The target is Protein Veg from Bacillota: MATENTLLKIKKSIEPYVGKRVKIKANRGRKKIFEQEGILEKVYPSIFVVRVEEAPDSIRRISYSYSDILTETVQLMPCPKEKSAN

The starting binder was a nanobody, numbered sequentially along its chain: QLQLQESGPGLVKPSETLSLTCTVSGGSISIFGYYWGWIRQPPGKGLEWIGHILPYDGPEYNPSLENRVTISVDTSKNQFSLKLSSVTAADTAVYYCARRNLLKSNPLDFDVRGQGTLVTVSS

Predicted complex (target, then binder):
Amino acid sequence: MATENTLLKIKKSIEPYVGKRVKIKANRGRKKIFEQEGILEKVYPSIFVVRVEEAPDSIRRISYSYSDILTETVQLMPCPKEKSAN
Amino acid sequence: QLQLQESGPGLVKPSETLSLTCTVSGGSISIFGYYWGWIRQPPGKGLEWIGHILPYDGPEYNPSLENRVTISVDTSKNQFSLKLSSVTAADTAVYYCARRNLLKSNPLDFDVRGQGTLVTVSS
Repeated sequence: MATENTLLKIKKSIEPYVGKRVKIKANRGRKKIFEQEGILEKVYPSIFVVRVEEAPDSIRRISYSYSDILTETVQLMPCPKEKSAN
Repeated sequence: QLQLQESGPGLVKPSETLSLTCTVSGGSISIFGYYWGWIRQPPGKGLEWIGHILPYDGPEYNPSLENRVTISVDTSKNQFSLKLSSVTAADTAVYYCARRNLLKSNPLDFDVRGQGTLVTVSS
């Protein structure tokens, strides 16, 4: 019950960012920080999907659970509004 | 590494508003999955949770204080703040800002805390 309420809070908080750019930071241990930027493509009840363009014609979809955020395995954040096209 | 630092006046007159800012460095306040909160410790007493905020959702407050407390966030400055109105001598305490993972149901079970700042309510 507490875990379900917590997952719903995270899902509700990121859901408005579907279609928008986000940054992912993953701590792989021993100070190895892995950073990626992408588009938050979809949210589901227990996972979310980020679409990452690794090269001009190379698109990869990576799924994370909300538990990954809660255990600090992964940090998710909105990208700064800086450098948006006008 | 993530660091939190409280700032604001150390002396506040009775009936006025106590105003503090927490500056976050070494990390972003915008990350999902964490509460950003305020706690206090009156002299010789235990810790008391004041409230917390999710930058993308909103604040929650201790029911005993909720009619006098406002917590807000400024993501562009990587800061969040506390305003406590109508203060009395009972509000004299060391005030701390803190971050807490959403998995932690106890509001005093924070994972990062500032050093604290003494605020005295006195004429």

Every structure and every effect on binding described here came from computation, not experiment.

## Mutant 1: S30G

The binder's S30, in CDR1, only grazed the target's L76, M77 and P78. With S30G, predicted binding held, and the starting design remained the current lead. Glycine grazed the same residues, suggesting that the serine side chain added little here. Elsewhere, binder L102 stopped packing against target I10.

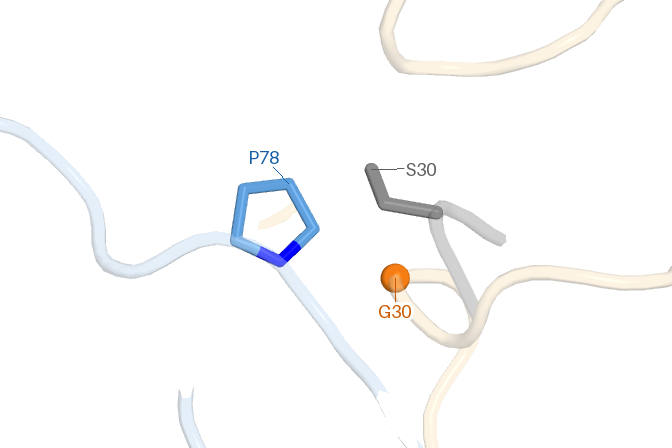
S30G near target P78, with the old side chain in gray, the new residue in orange and the target in blue. Dashes in these pictures mark polar contacts in a single prediction; a bond that most other predictions lack is treated as absent in the text.

## Mutant 2: I31M, G33E, R99F

In CDR1, I31 rested against target Q75 and M77, and G33 brushed I69 and L70. In CDR3, R99 formed a salt bridge with target E72. Together, I31M, G33E and R99F likely made a looser binder and were dropped. No reliable bound structure emerged. Crowding at position 33 or losing the bridge could have been responsible.

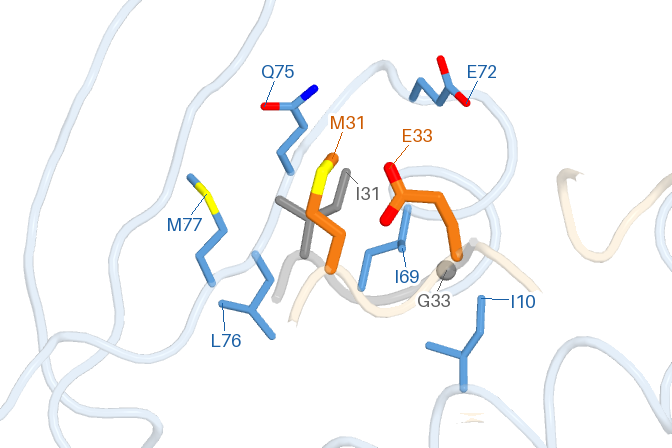
I31M and G33E with target I69, E72, Q75 and M77.

## Mutant 3: L102A

L102A shortened a CDR3 leucine that lay against target I10 and L70. The verdict was a probable impairment, so the current lead stayed. The mutant could not be placed on the target with confidence, leaving lost hydrophobic contact as only a plausible cause.

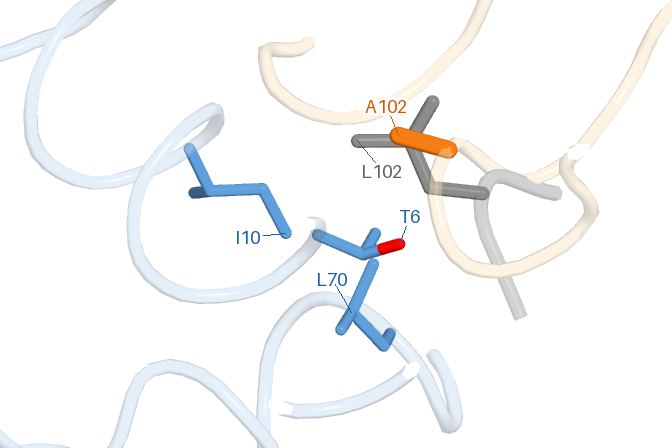
L102A beside target T6, I10 and L70.

## Mutant 4: L102A, L103A, N106I

Here L102A came with two more CDR3 swaps: L103A, at a leucine touching target L70, and N106I, at a residue with no consistent partner. Predicted binding was about level with the current lead, and the set was not kept. A102 skimmed target K9 and I10, A103 sat against T6 and L70, and I106 found no steady contact. The companion swaps apparently offset the cost of L102A, perhaps by letting the loop settle differently.

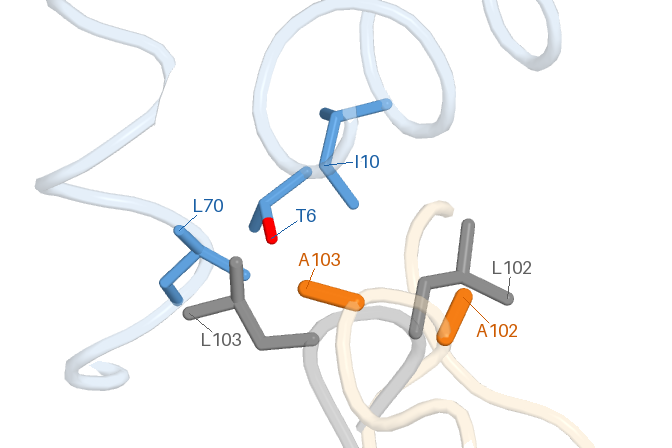
L103A and L102A near target T6, I10 and L70, with the old binder laid onto the new pose.

## Mutant 5: E60D

E60, in CDR2, made a salt bridge with target K9. E60D likely left the binder neither tighter nor looser and was not adopted. The shorter aspartate kept the charge but lost the contact, so this bridge seemed dispensable.

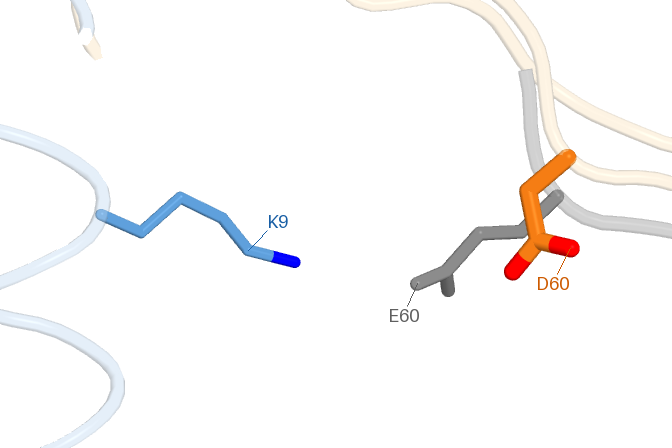
E60D and target K9.

## Mutant 6: F32M

CDR1's F32 nestled between the target's helix residues S13, I14 and Y17 and strand residues L76, M77 and P78, with a backbone-to-backbone hydrogen bond to L76. F32M was a probable setback for binding and was discarded. Its binding geometry was uncertain, but a flexible methionine may fill this site less well than a broad, flat ring.

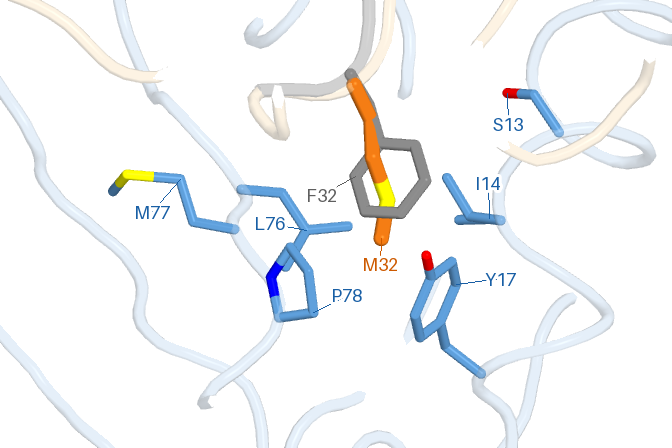
F32M among target S13, I14, Y17, L76, M77 and P78.

## Mutant 7: F32T

F32T put a small, polar, branched residue in place of the same ring between helix and strand. Predicted binding worsened, and F32 stayed. Again there was no dependable model of the complex. Both replacements could in principle make the backbone hydrogen bond, which pointed to the ring as the missing ingredient.

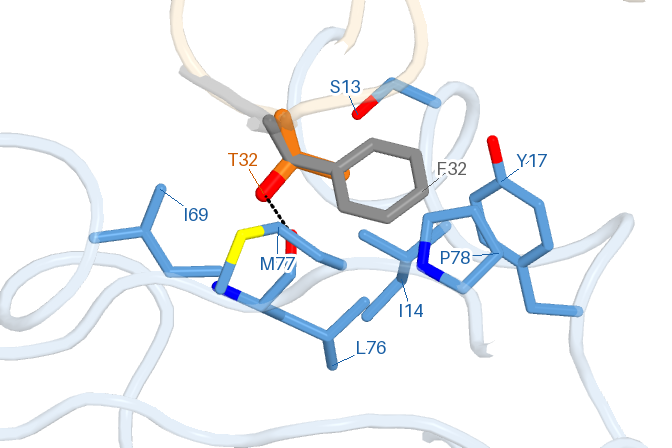
F32T with target S13, I14, Y17, I69 and L76 to P78.

## Mutant 8: S30W

S30W introduced the largest side chain where serine had lightly touched target L76, M77 and P78. It likely loosened binding relative to the current lead and was rejected. The bound arrangement was unresolved, though tryptophan may have been too bulky for this part of CDR1.

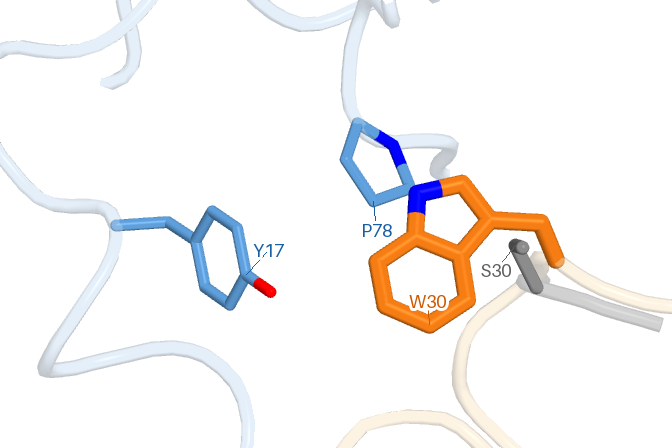
S30W near target Y17 and P78.

## Mutant 9: S28V, G33Y, L102Y

In CDR1, S28 grazed target M77, and G33 grazed I69 and L70. CDR3's L102 leaned on target I10 and L70. Combining S28V, G33Y and L102Y gave a probable impairment, and none was kept. No convincing complex emerged. Two tyrosines might have crowded the surface around target L70, but no single swap could be blamed.

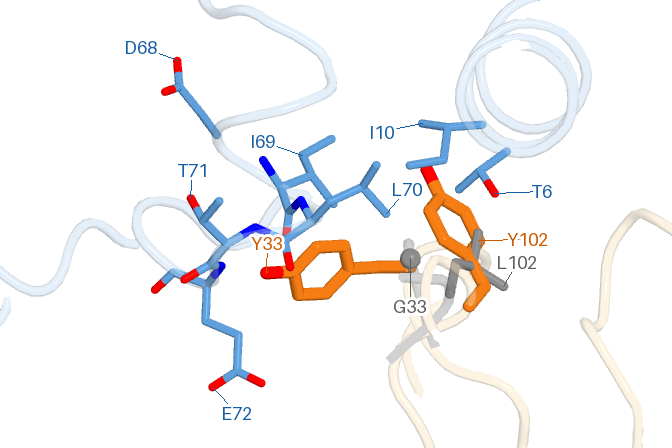
L102Y and G33Y near target I10, I69 and L70, with the mutant laid onto the earlier design's pose.

## Mutant 10: I31T

I31T changed the CDR1 isoleucine lying against target Q75 and M77. Predicted binding improved, and this mutant became the current lead. T31 still packed against Q75 but no longer against M77. A smaller, more polar side chain may suit the neighboring glutamine, although the contacts alone did not explain the gain.

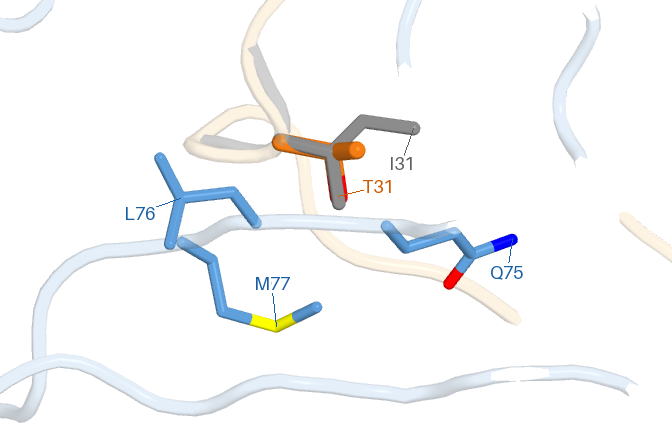
I31T beside target Q75, L76 and M77.

## Mutant 11: N101D

N101, in CDR3, hydrogen-bonded to the backbone of target L70. N101D likely made a far looser binder than the current lead, so asparagine stayed. There was no trustworthy structure to inspect, but chemistry offered a reason. A charged aspartate side chain cannot donate a hydrogen bond, and it could also repel the target's nearby E72.

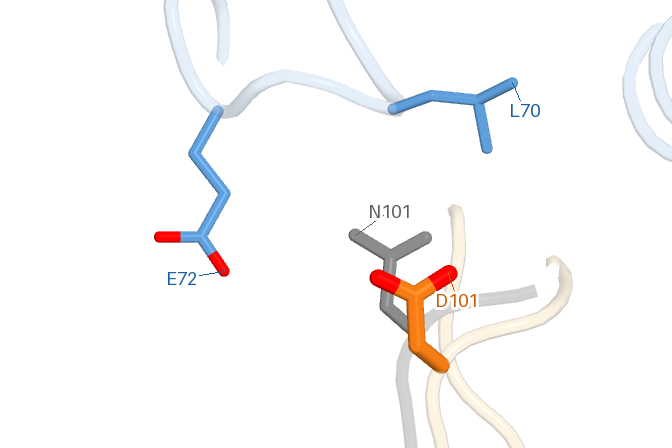
N101D with target L70 and E72.

## Mutant 12: S30G, L102A, L103R

In the current lead, S30 rested on target P78, L102 skimmed T6, K9, I10 and L70, and L103 lay against A2 and L70. S30G, L102A and L103R together were a probable improvement, and all three were carried forward.

G30 and A102 made only light contacts. R103 packed against target L70 and hydrogen-bonded to its backbone, while binder E60 regained its salt bridge with target K9. Arginine's long stem and hydrogen-donating tip plausibly suited this spot, though this mutant alone could not apportion the credit.

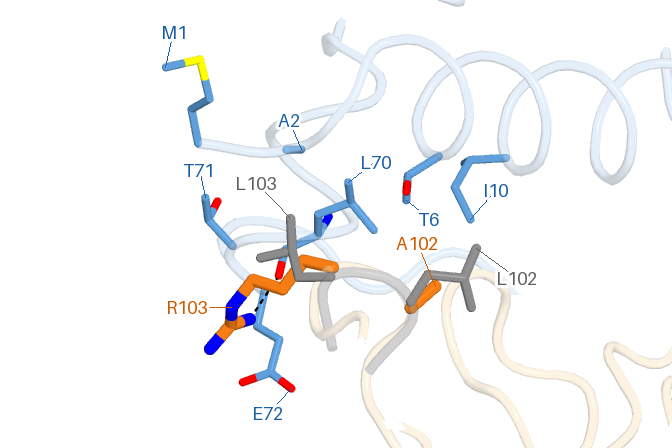
L103R and L102A with target A2, T6, I10, L70 and E72.

## Mutant 13: G30S

G30S restored serine where glycine brushed target L76, M77 and P78. Predicted binding worsened, so G30 stayed. Serine packed against P78, so closer contact evidently did not help. Glycine may have allowed a loop shape that mattered in this background, since the two residues had been interchangeable in the starting design.

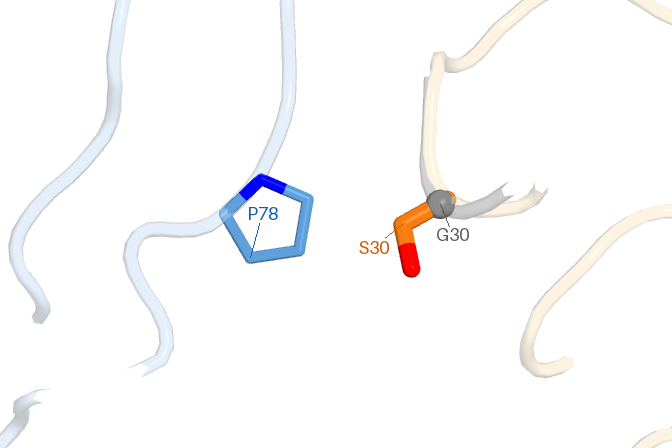
G30S next to target P78.

## Mutant 14: R103H

The binder's R103 engaged target L70 through both packing and a hydrogen bond to its backbone. R103H likely weakened binding greatly and was discarded. The mutant had no confidently modelled position on the target. Histidine, shorter and mostly uncharged, probably could not reproduce arginine's reach.

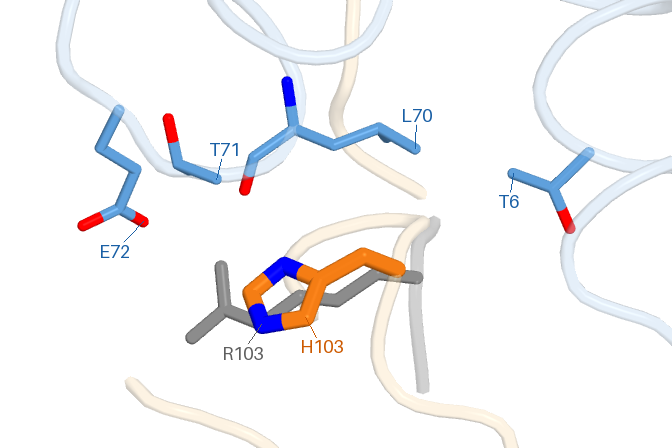
R103H near target T6, L70, T71 and E72.

## Mutant 15: P55L

P55, in CDR2, had no consistent contact with the target. P55L was a probable gain in binding and joined the current lead. L55 only brushed target S13, hardly enough to explain the result. Removing proline's backbone constraint may have helped neighboring residues settle.

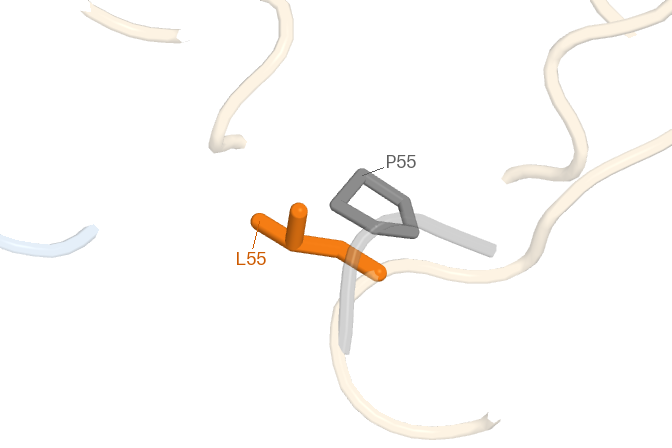
P55L in the binder, with no target residue close enough to be drawn.

## Mutant 16: R103M

R103M replaced the arginine bonded to target L70 with a long, uncharged side chain. Predicted binding fell, and the swap was dropped. M103 packed against target L70 and T71 but made no hydrogen bond, suggesting that packing alone could not stand in for arginine's polar tip.

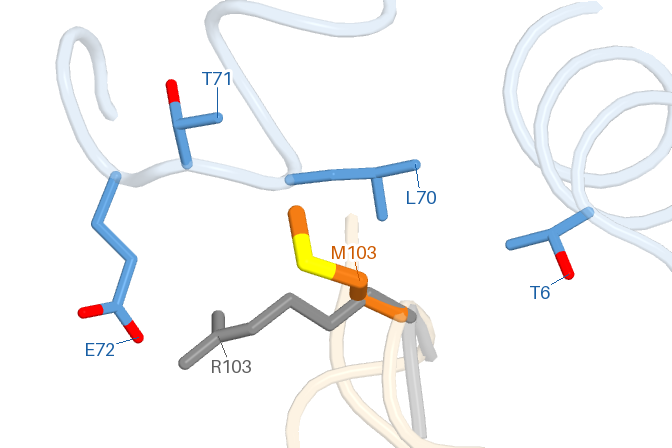
R103M with target T6, L70, T71 and E72.

## Mutant 17: R103L

R103L returned the same arginine, at target L70, to the original leucine. It likely made a looser binder than the current lead, and R103 stayed. Leucine only grazed L70 and lacked the hydrogen bond. This reversal supported a contribution from arginine itself.

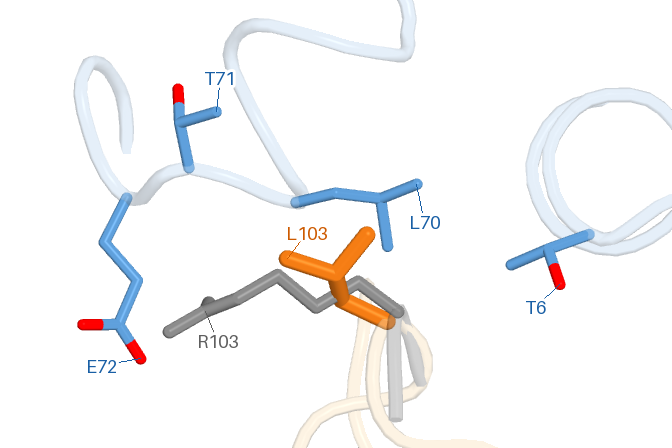
R103L beside target T6, L70, T71 and E72.

## Mutant 18: G30L, Y56F, R99G

The binder's G30 skimmed target L76 to P78, CDR2's Y56 packed against and hydrogen-bonded to target Y17, and R99 by now only grazed target E72. G30L, Y56F and R99G were a probable large impairment and were rejected.

L30 packed against target P78, F56 touched S13 and Y17 without the hydrogen bond, and G99 had no steady partner. Elsewhere, binder Y34 stopped packing against target E72, N101 traded its hydrogen bond to target L70 for packing, and R103 gained a salt bridge with E72. The lost hydrogen bonds may have outweighed the gains, but the swaps' effects could not be separated.

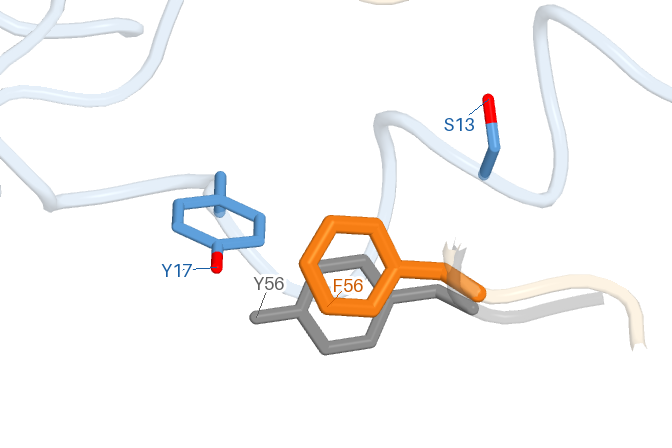
Y56F with target S13 and Y17.

## The resulting design

The best design carried S30G, I31T, P55L, L102A and L103R. It was predicted to bind far better than the start, with moderate confidence in the modelled interface.

Its sequence: QLQLQESGPGLVKPSETLSLTCTVSGGSIGTFGYYWGWIRQPPGKGLEWIGHILLYDGPEYNPSLENRVTISVDTSKNQFSLKLSSVTAADTAVYYCARRNARKSNPLDFDVRGQGTLVTVSS

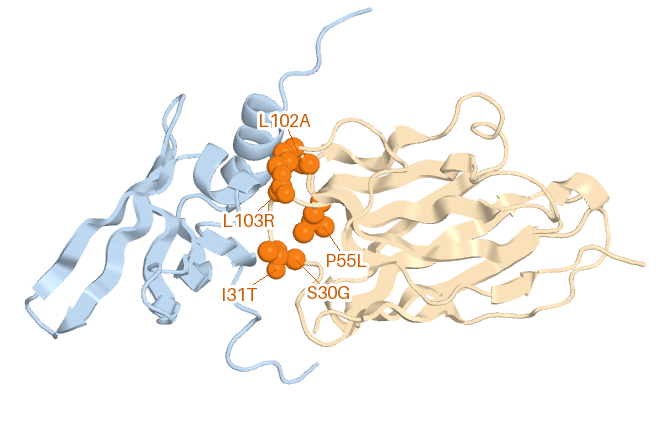
The whole final complex, with the target in pale blue, the binder in pale orange and side chains that differ from the start as orange spheres.

## What this target wants

The predictions favored a binder with phenylalanine at 32, lodged between the target's helix and strand, and hydrogen-bond donors facing the backbone of target L70: asparagine at 101 and arginine at 103. In the final model, binder Y34 and N101 also hydrogen-bonded to target E72, Y35 to K9, and Y56 to Y17, while binder L54 packed against K9. Those tyrosines and L54 were never swapped alone, so their individual worth remained uncertain.

Around this core, the predictions favored glycine at 30, threonine at 31 and leucine at 55. Alanine at 102 was tolerated alongside other swaps but not alone, and the salt bridge from binder E60 appeared optional. They argued against tryptophan at 30, giving up the ring at 32, a negative charge at 101, and histidine or purely hydrophobic replacements for R103. Larger residues at 33 also looked risky, though they appeared only in combinations.